# Minibinder swaps against a Uma2 family endonuclease

The target was a Uma2 family endonuclease from Pseudomonadota.

Target sequence: MTALRKLTETYTYADYLTWDDEVRGELIEGVFYDMTPAPSFRHQDVAGGVYAQLRTKLRGKPCKPYVSPVDVLLLNEDREDGKARNVVQPDVLIVCDRSKVTDKAMRGPPDWALEVLSPSTSRKDQIKKLDLYERAGVREYWLLHPVERVLTVYTRIDDGRYGRPQVLEAIGSTALGILPEVLIDWAEIFDDEAPTPDERSTDA

Starting binder: MIEADSPEELREKVREELKGRKTPDASALRKFLVMYEAFVGDDFDEQEEFIEELREFFEGDEEAEEKLDEIEERLRERR

The predicted pose of the binder on its target:
């Protein structure tokens, strides 16, 4: 069924919840972004792989990972869930304040979020998502280009904004800034051979 | 493994990586462009400046220059 995208340009979470169960997407400032087509297997390998590693490494710890689809309501403060105009579904998230999580939705920003880029994501849409996460208070935001294996990391700094991003290759391992003891092993996710130990560190 | 906190640092580290002496394949060059785009976005002039910097490094290397031409053409198609 075509989600009857009304001629109105903006919607709320209440509107979204009335739509056909097959319709899936995000609301950013009330504008609907359709995500009904399934992501590629490559997207699933990356997002699912990251989630699997986090699930294991965070077992028994206060912070908990979730994987899409889950609904996250941002910039809604104390308003009823149905009034939310920012509803996102990060590919993977970590939340450390578990009181934000209800059975149906998370209320407020995760501490960490990962978005795995799809071929259809425009730079304009990337900037809108980045601005939303920054304003909402997501402490650390990872944006992964899965084909070229480029990771962009945005981290909140003392003034509550994101600083300059860090840009790196998604090879070897990358530590989470919010949880430096937690490393994502890219070799496992992308089925690389086991990395050779760093010879600089072993020559001493 | 390249990691950078600014477009200037990225340019230096890419140059250091390329001192490994082989013409990189097109995939490596696309990766460098994607990394630079993370800093400068859709600023075509900045992206072209980076491509020209790579051309200077590979001056006289016809294979590398052809790969850079292909990459630049695709960038223009996305404008």
């Amino acid at each position: 069924m075509t989600a009857l995208r009304k001629l109105t340009e903006t919607y709320t979470y209440a509107d979204y919840l009335t739509w056909d169960d097959e319709v899936r997407g995000e609301l950013i400032e009330g504008v609907f972004y359709d995500m009904t087509p399934a992501p590629s297997f490559r997207h699933q390998d990356v997002a699912g792989g990251v989630y699997a590693q986090l699930r294991t490494k965070l077992r028994g710890k206060p912070c908990k990972p979730y994987v899409s689809p889950v609904d996250v309501l941002l910039l809604n403060e104390d308003r009823e869930d149905g009034k939310a105009r920012n509803v996102v579904q990060p590919d993977v998230l970590i939340v450390c304040d578990r009181s934000k999580v209800t059975d149906k939705a998370m209320r407020g920003p995760p501490d960490w979020a990962l978005e795995v880029l799809s071929p259809s994501t425009s730079r304009k849409d990337q900037i809108k998502k980045l601005d939303l996460y920054e304003r909402a208070g997501v402490r650390e935001y990872w944006l992964l280009h899965p084909v070229e294996r480029v990771l962009t990391v945005y981290t909140r700094i003392d003034d509550g904004r994101y600083g300059r991003p860090q840009v790196l290759e998604a090879i070897g391992s990358t530590a989470l800034g919010i949880l430096p003891e937690v490393l994502i092993d890219w070799a496992e996710i992308f089925d690389d051979e086991a990395p050779t130990p760093d010879e600089r560190s072993t020559d001493a | 493994m390249i990691e950078a906190d600014s477009p200037e640092e990225l340019r230096e580290k890419v140059r250091e990586e390329l001192k490994g002496r082989k013409t990189p394949d097109a995939s490596a060059l696309r990766k460098f462009l994607v990394m630079y785009e993370a800093f400068v976005g859709d600023d075509f002039d900045e992206q072209e400046e980076f491509i020209e910097e790579l051309r200077e490094f590979f001056e006289g290397d016809e294979e590398a220059e052809e790969k850079l031409d292909e990459i630049e053409e695709r960038l223009r198609e996305r404008r």

Every structure and binding outcome described here was predicted by computation, not measured.

## Phe3, Lys30 and Asn31

The first candidate put phenylalanine in place of binder Glu3, lysine in place of Arg30 and asparagine in place of Lys31. Its predicted hold on the target was far looser than the starting binder's. Glu3 had hydrogen-bonded to target Gln166, while Arg30 and Lys31, on the binder's second helix, had formed salt bridges with target Glu148 and Glu169. Disturbing these pairings plausibly hurt, but no reliable bound structure emerged.

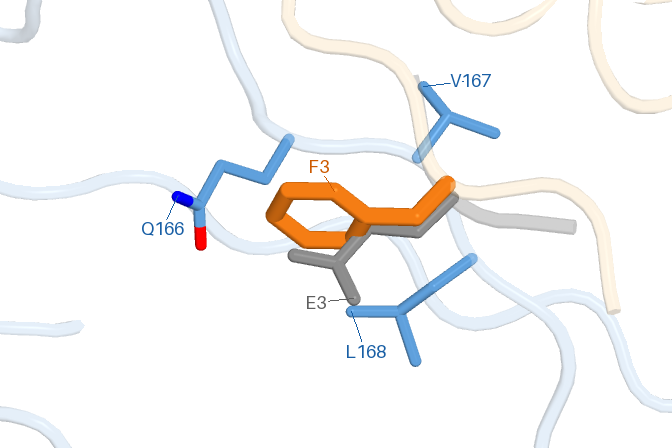
Phenylalanine (orange) in place of Glu3 (gray), beside target Gln166, Val167 and Leu168 (blue). The close-ups each come from a single predicted structure, whose polar contacts are dashed; the text follows the consensus of the predictions, so the two can differ.

## Tyr3, Tyr5, Tyr6 and Asn30

With tyrosines in place of Glu3, Asp5 and Ser6, and asparagine in place of Arg30, the binder ended up with far worse predicted binding. The tyrosines lay against target Leu168, Gln166 and Arg164, respectively, but position 3 lost its hydrogen bond. Short, neutral Asn30 only grazed target Glu148. The new packing apparently could not replace the polar contacts.

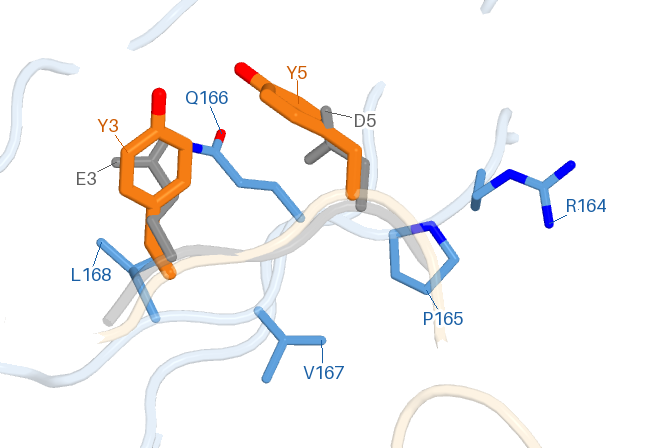
Tyrosines in place of Glu3 and Asp5, along target Arg164 to Leu168.

## Gly1 and Glu38

Glycine in place of Met1, with glutamate in place of Ala38, reduced predicted binding relative to the running best. Glu38 gained a salt bridge to target Arg123 and hydrogen bonds to target His145 and Thr152. However, position 1 gave up its packing against target Ile171. That loss, or the cost of partly burying a charge, may have outweighed the gains.

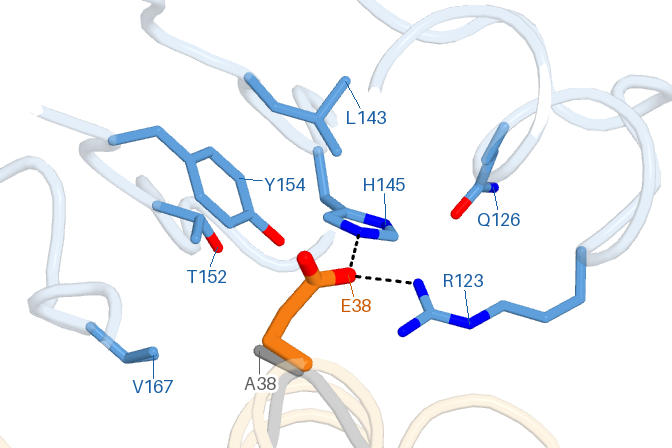
Glutamate in place of Ala38, among target Arg123, His145, Thr152 and Val167.

## Asp37, Asp38, Tyr39 and Ile41

With aspartates in place of Glu37 and Ala38, tyrosine in place of Phe39 and isoleucine in place of Gly41, the modelled interaction suffered badly. The binder could not be placed with confidence. Ala38 and Phe39 had both rested on target Val167, a nonpolar surface probably ill suited to aspartate.

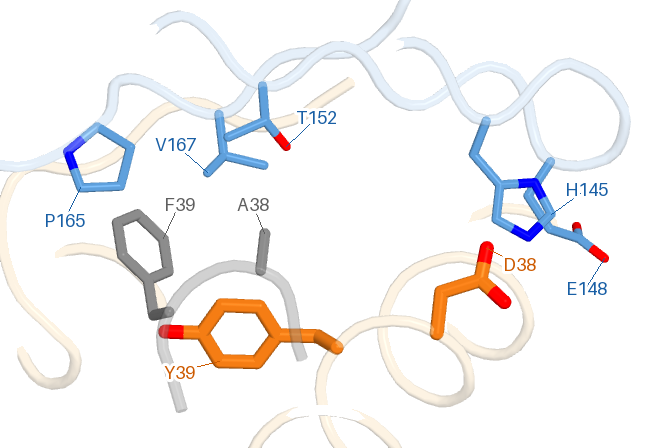
Aspartate in place of Ala38 and tyrosine in place of Phe39, overlaid on the earlier pose near target Pro165 and Val167.

## Asn5, Thr30, Ile31 and Gly38

The swaps were asparagine in place of Asp5, threonine in place of Arg30, isoleucine in place of Lys31 and glycine in place of Ala38. The predicted hold was far looser, with no dependable pose. The positive partners of target Glu148 and Glu169 were both gone, and glycine may also have weakened the helix.

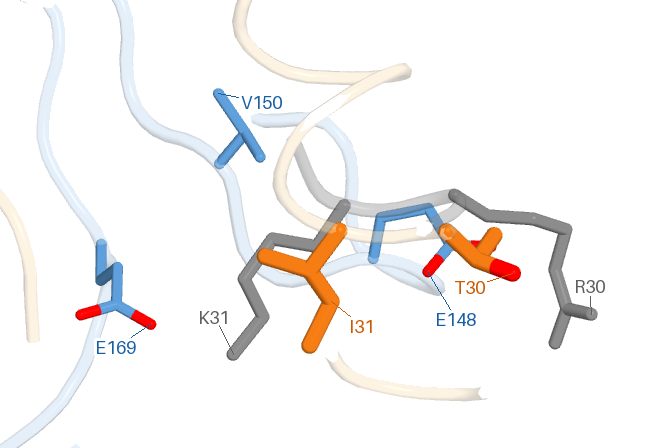
Isoleucine in place of Lys31 and threonine in place of Arg30, overlaid on the earlier pose near target Glu148 and Glu169.

## Leu6, Pro38 and Tyr39

As for leucine in place of Ser6, proline in place of Ala38 and tyrosine in place of Phe39, the binder was expected to bind far worse. Its position became uncertain. Ser6 had touched target Arg164, but proline was the likelier problem, since it lacks the backbone hydrogen that a helix needs.

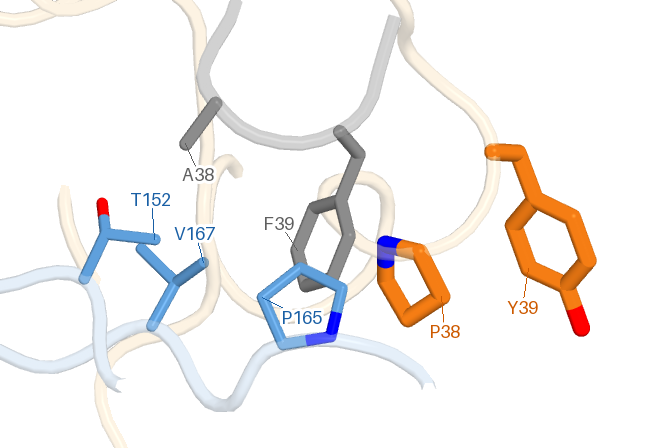
Proline in place of Ala38 and tyrosine in place of Phe39, overlaid on the earlier pose near target Pro165 and Val167.

## His3, Arg31, Leu34 and Trp41

Histidine in place of Glu3, arginine in place of Lys31, leucine in place of Val34 and tryptophan in place of Gly41 together reduced predicted binding. His3 and Arg31 preserved the old polar bonds, and Trp41 reached from a loop to target Arg123 and Ile127. Leu34 lost valine's contact with target Val150, which Arg31 now touched. The contacts did not clearly explain the decline.

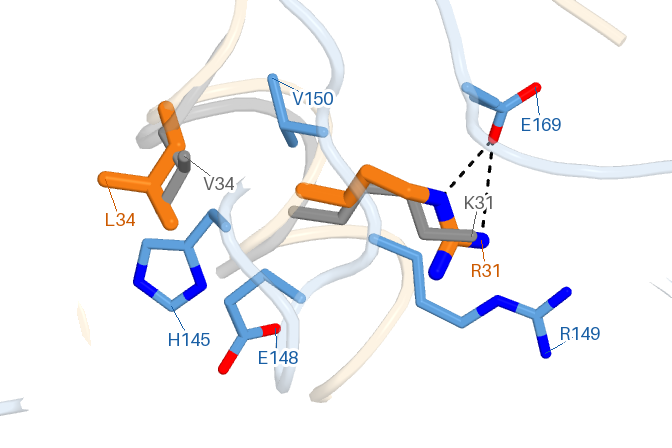
Arginine in place of Lys31 and leucine in place of Val34, near target Glu148, Val150 and Glu169.

## His2, Leu4 and Val38

With histidine in place of Ile2, leucine in place of Ala4 and valine in place of Ala38, the computed interaction suffered severely. No trustworthy complex was found. Ile2 and Ala4, on the binder's strand, had paired backbone to backbone with target Glu169 and Val167. Bulkier side chains at 4 and 38 may have pushed that pairing apart.

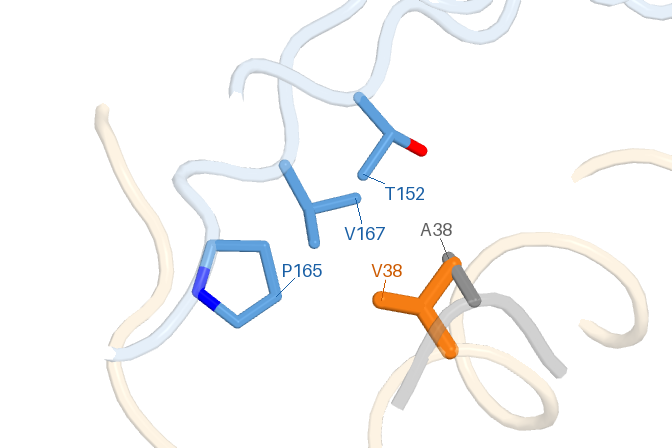
Valine in place of Ala38, near target Thr152, Pro165 and Val167.

## Tyr35, Leu38, Ser39 and Gln42

This candidate had tyrosine in place of Met35, leucine in place of Ala38, serine in place of Phe39 and glutamine in place of Asp42. Its predicted hold was far looser and its placement unresolved. Met35 had spanned target Val150, Val167, Leu168 and Glu169. All three helix residues covering target Val167 changed size, probably spoiling the hydrophobic fit.

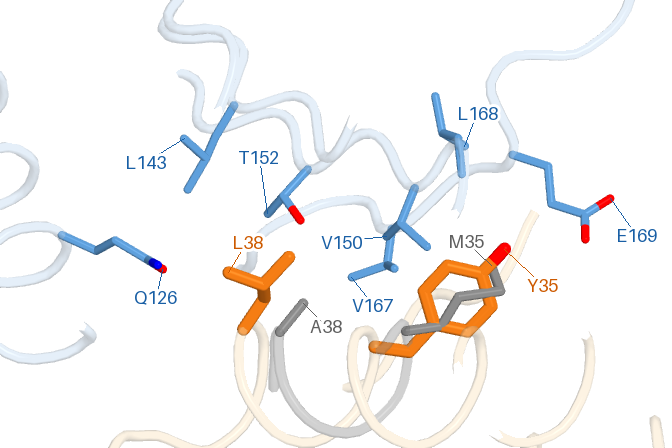
Tyrosine in place of Met35 and leucine in place of Ala38, near target Val150 and Val167.

## Glu5 and Val42

Given glutamate in place of Asp5 and valine in place of Asp42, the binder ended up with far worse predicted binding. Both loop aspartates had only brushed the target, whereas Glu5 leaned on target Gln166 and Val42 on target Arg123. These added contacts left the drop unexplained.

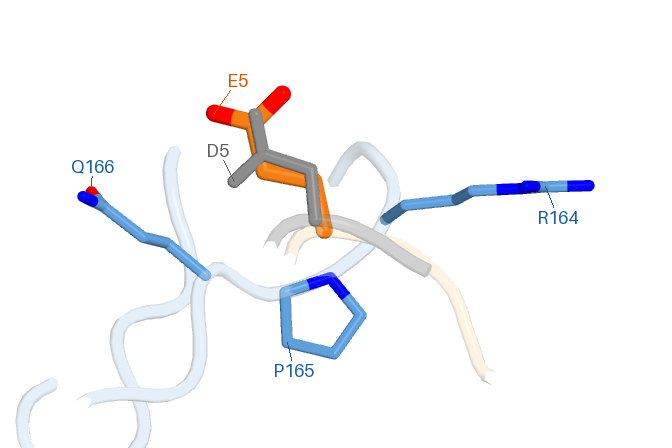
Glutamate in place of Asp5, near target Arg164, Pro165 and Gln166.

## Ile4 and Leu35

Isoleucine in place of Ala4, with leucine in place of Met35, sharply reduced predicted binding relative to the running best. No convincing pose remained. Both original residues had met target Val167, and both replacements were hydrophobic, suggesting that shape mattered at one or both positions.

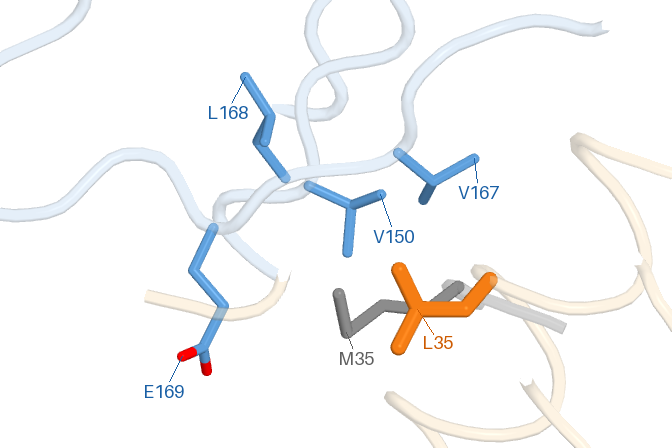
Leucine in place of Met35, near target Val150 and Val167 to Glu169.

## Asn5 and Val75

With asparagine in place of Asp5 and valine in place of Leu75, the modelled interaction benefited. Asn5 skimmed target Arg164, Pro165 and Gln166 just as aspartate had, and position 75, on the fourth helix, made no lasting target contact before or after. The contacts revealed neither the cause nor which swap helped. This candidate replaced the starting binder as the running best.

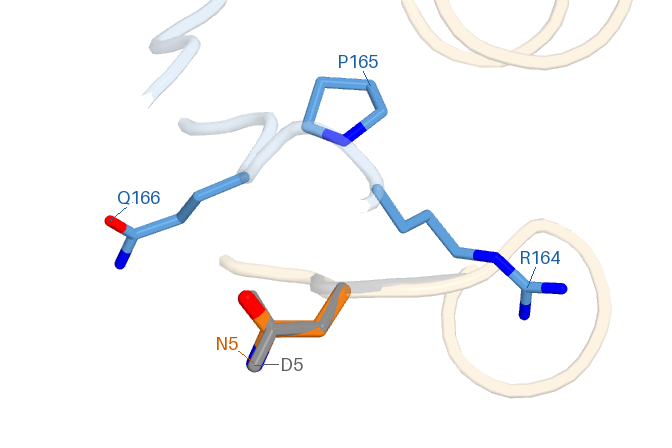
Asparagine in place of Asp5, near target Arg164, Pro165 and Gln166.

## Asp8, Lys30 and Tyr39

The swaps were aspartate in place of Glu8, lysine in place of Arg30 and tyrosine in place of Phe39. The predicted hold was far looser than that of the running best. Tyr39 added a hydrogen bond to the backbone of target Pro165, while Asp8 lost a faint contact with target Arg164. Lys30 still touched target Glu148 but formed no salt bridge, suggesting that arginine's geometry mattered beyond its charge.

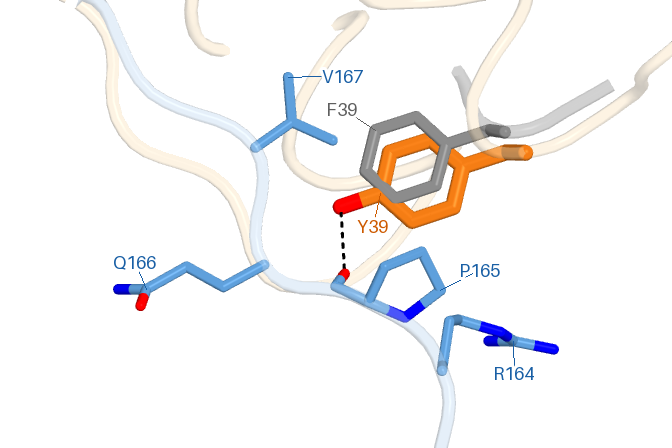
Tyrosine in place of Phe39, along target Arg164 to Val167.

## Asp6 and Tyr34

As for aspartate in place of Ser6 and tyrosine in place of Val34, the binder was expected to bind worse. Asp6 stayed against target Arg164. Tyr34 kept valine's contacts with target His145 and Val150 but not Glu148, and binder Ala38 came off target Thr152. The large ring may have unsettled the helix.

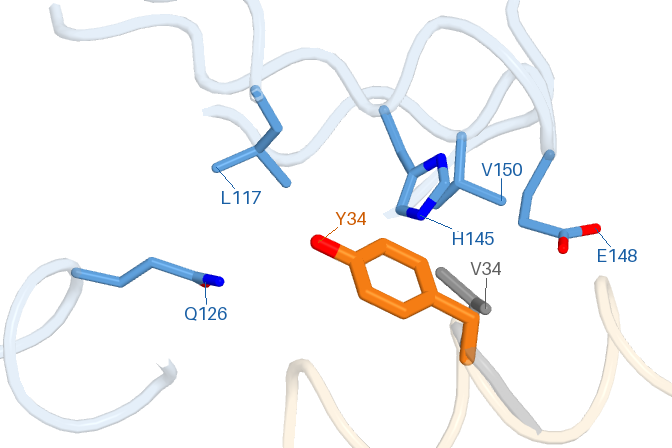
Tyrosine in place of Val34, near target His145, Glu148 and Val150.

## Val3, Ile28 and Arg31

Valine in place of Glu3, isoleucine in place of Ala28 and arginine in place of Lys31 together improved predicted binding. Valine, well suited to strands, kept the packing against target Gln166 and Leu168, while binder Asn5 took over the hydrogen bond to Gln166. Position 28 stayed off the target.

Arg31 retained the salt bridge to target Glu169, touched Val150 and hydrogen-bonded to the backbone of Glu148, despite nearing the like charge of target Arg149. That bond, absent from the earlier Arg31 candidate, may have helped. All three swaps joined the running best.

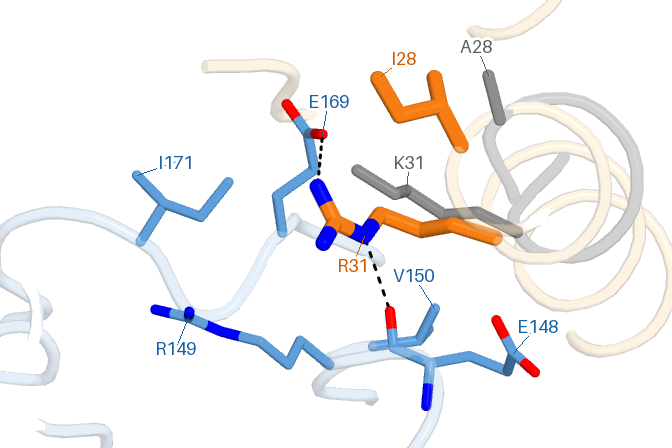
Arginine in place of Lys31 and isoleucine in place of Ala28, with target Glu148, Arg149 and Glu169.

## Ala17, Arg37, Leu57 and Gln65

With alanine in place of Glu17, arginine in place of Glu37, leucine in place of Phe57 and glutamine in place of Glu65, the predicted interaction benefited. Glu37 had grazed target Arg123, but none of the new residues touched the target consistently, and binder Arg31 lost contact with target Val150. The gain was presumably indirect, perhaps through reduced negative charge or altered internal packing. All four swaps were kept.

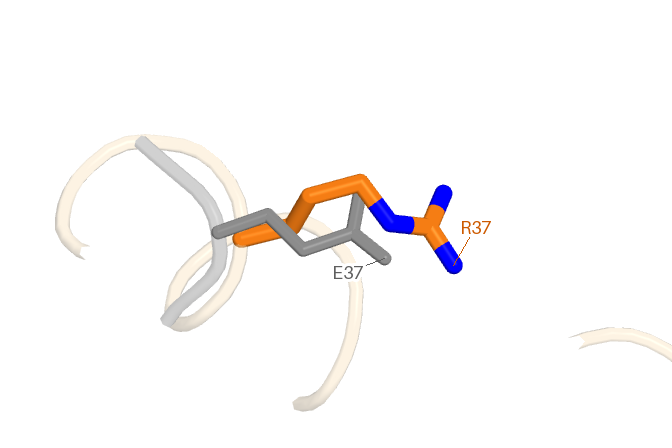
Arginine in place of Glu37, with no target residue near enough to draw.

## The final design and what the target favored

The last candidate was the best overall, with a confidently modelled interface and far better predicted binding than the start. It carried Val3, Asn5, Ala17, Ile28, Arg31, Arg37, Leu57, Gln65 and Val75.

Final binder: MIVANSPEELREKVREALKGRKTPDASILRRFLVMYRAFVGDDFDEQEEFIEELRELFEGDEEAQEKLDEIEERVRERR

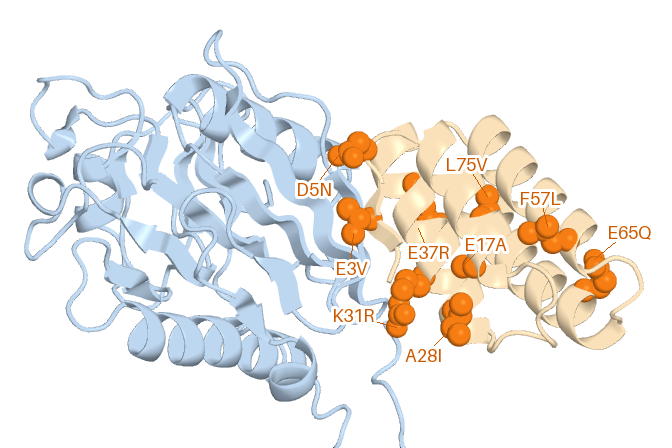
The final complex, with the target pale blue, the binder pale orange and side chains changed from the start as orange spheres.

No swap was tested alone, so preferences at single positions remained inferences. The predictions favored a binder strand pairing through Ile2 and a small Ala4 with target Glu169 and Val167. Around it, Met1 covered target Ile171, Val3 lay on target Leu168, and a neutral Asn5 hydrogen-bonded to target Gln166.

On the second helix, they favored arginines at 30 and 31 for target Glu148 and Glu169, then a closely fitted nonpolar face over target Val150, Pro165 and Val167: compact Val34, flexible Met35, small Ala38 and aromatic Phe39. They argued against replacing Arg30, enlarging positions 4 or 34, or reshaping positions 35, 38 and 39, even when doing so added hydrogen bonds.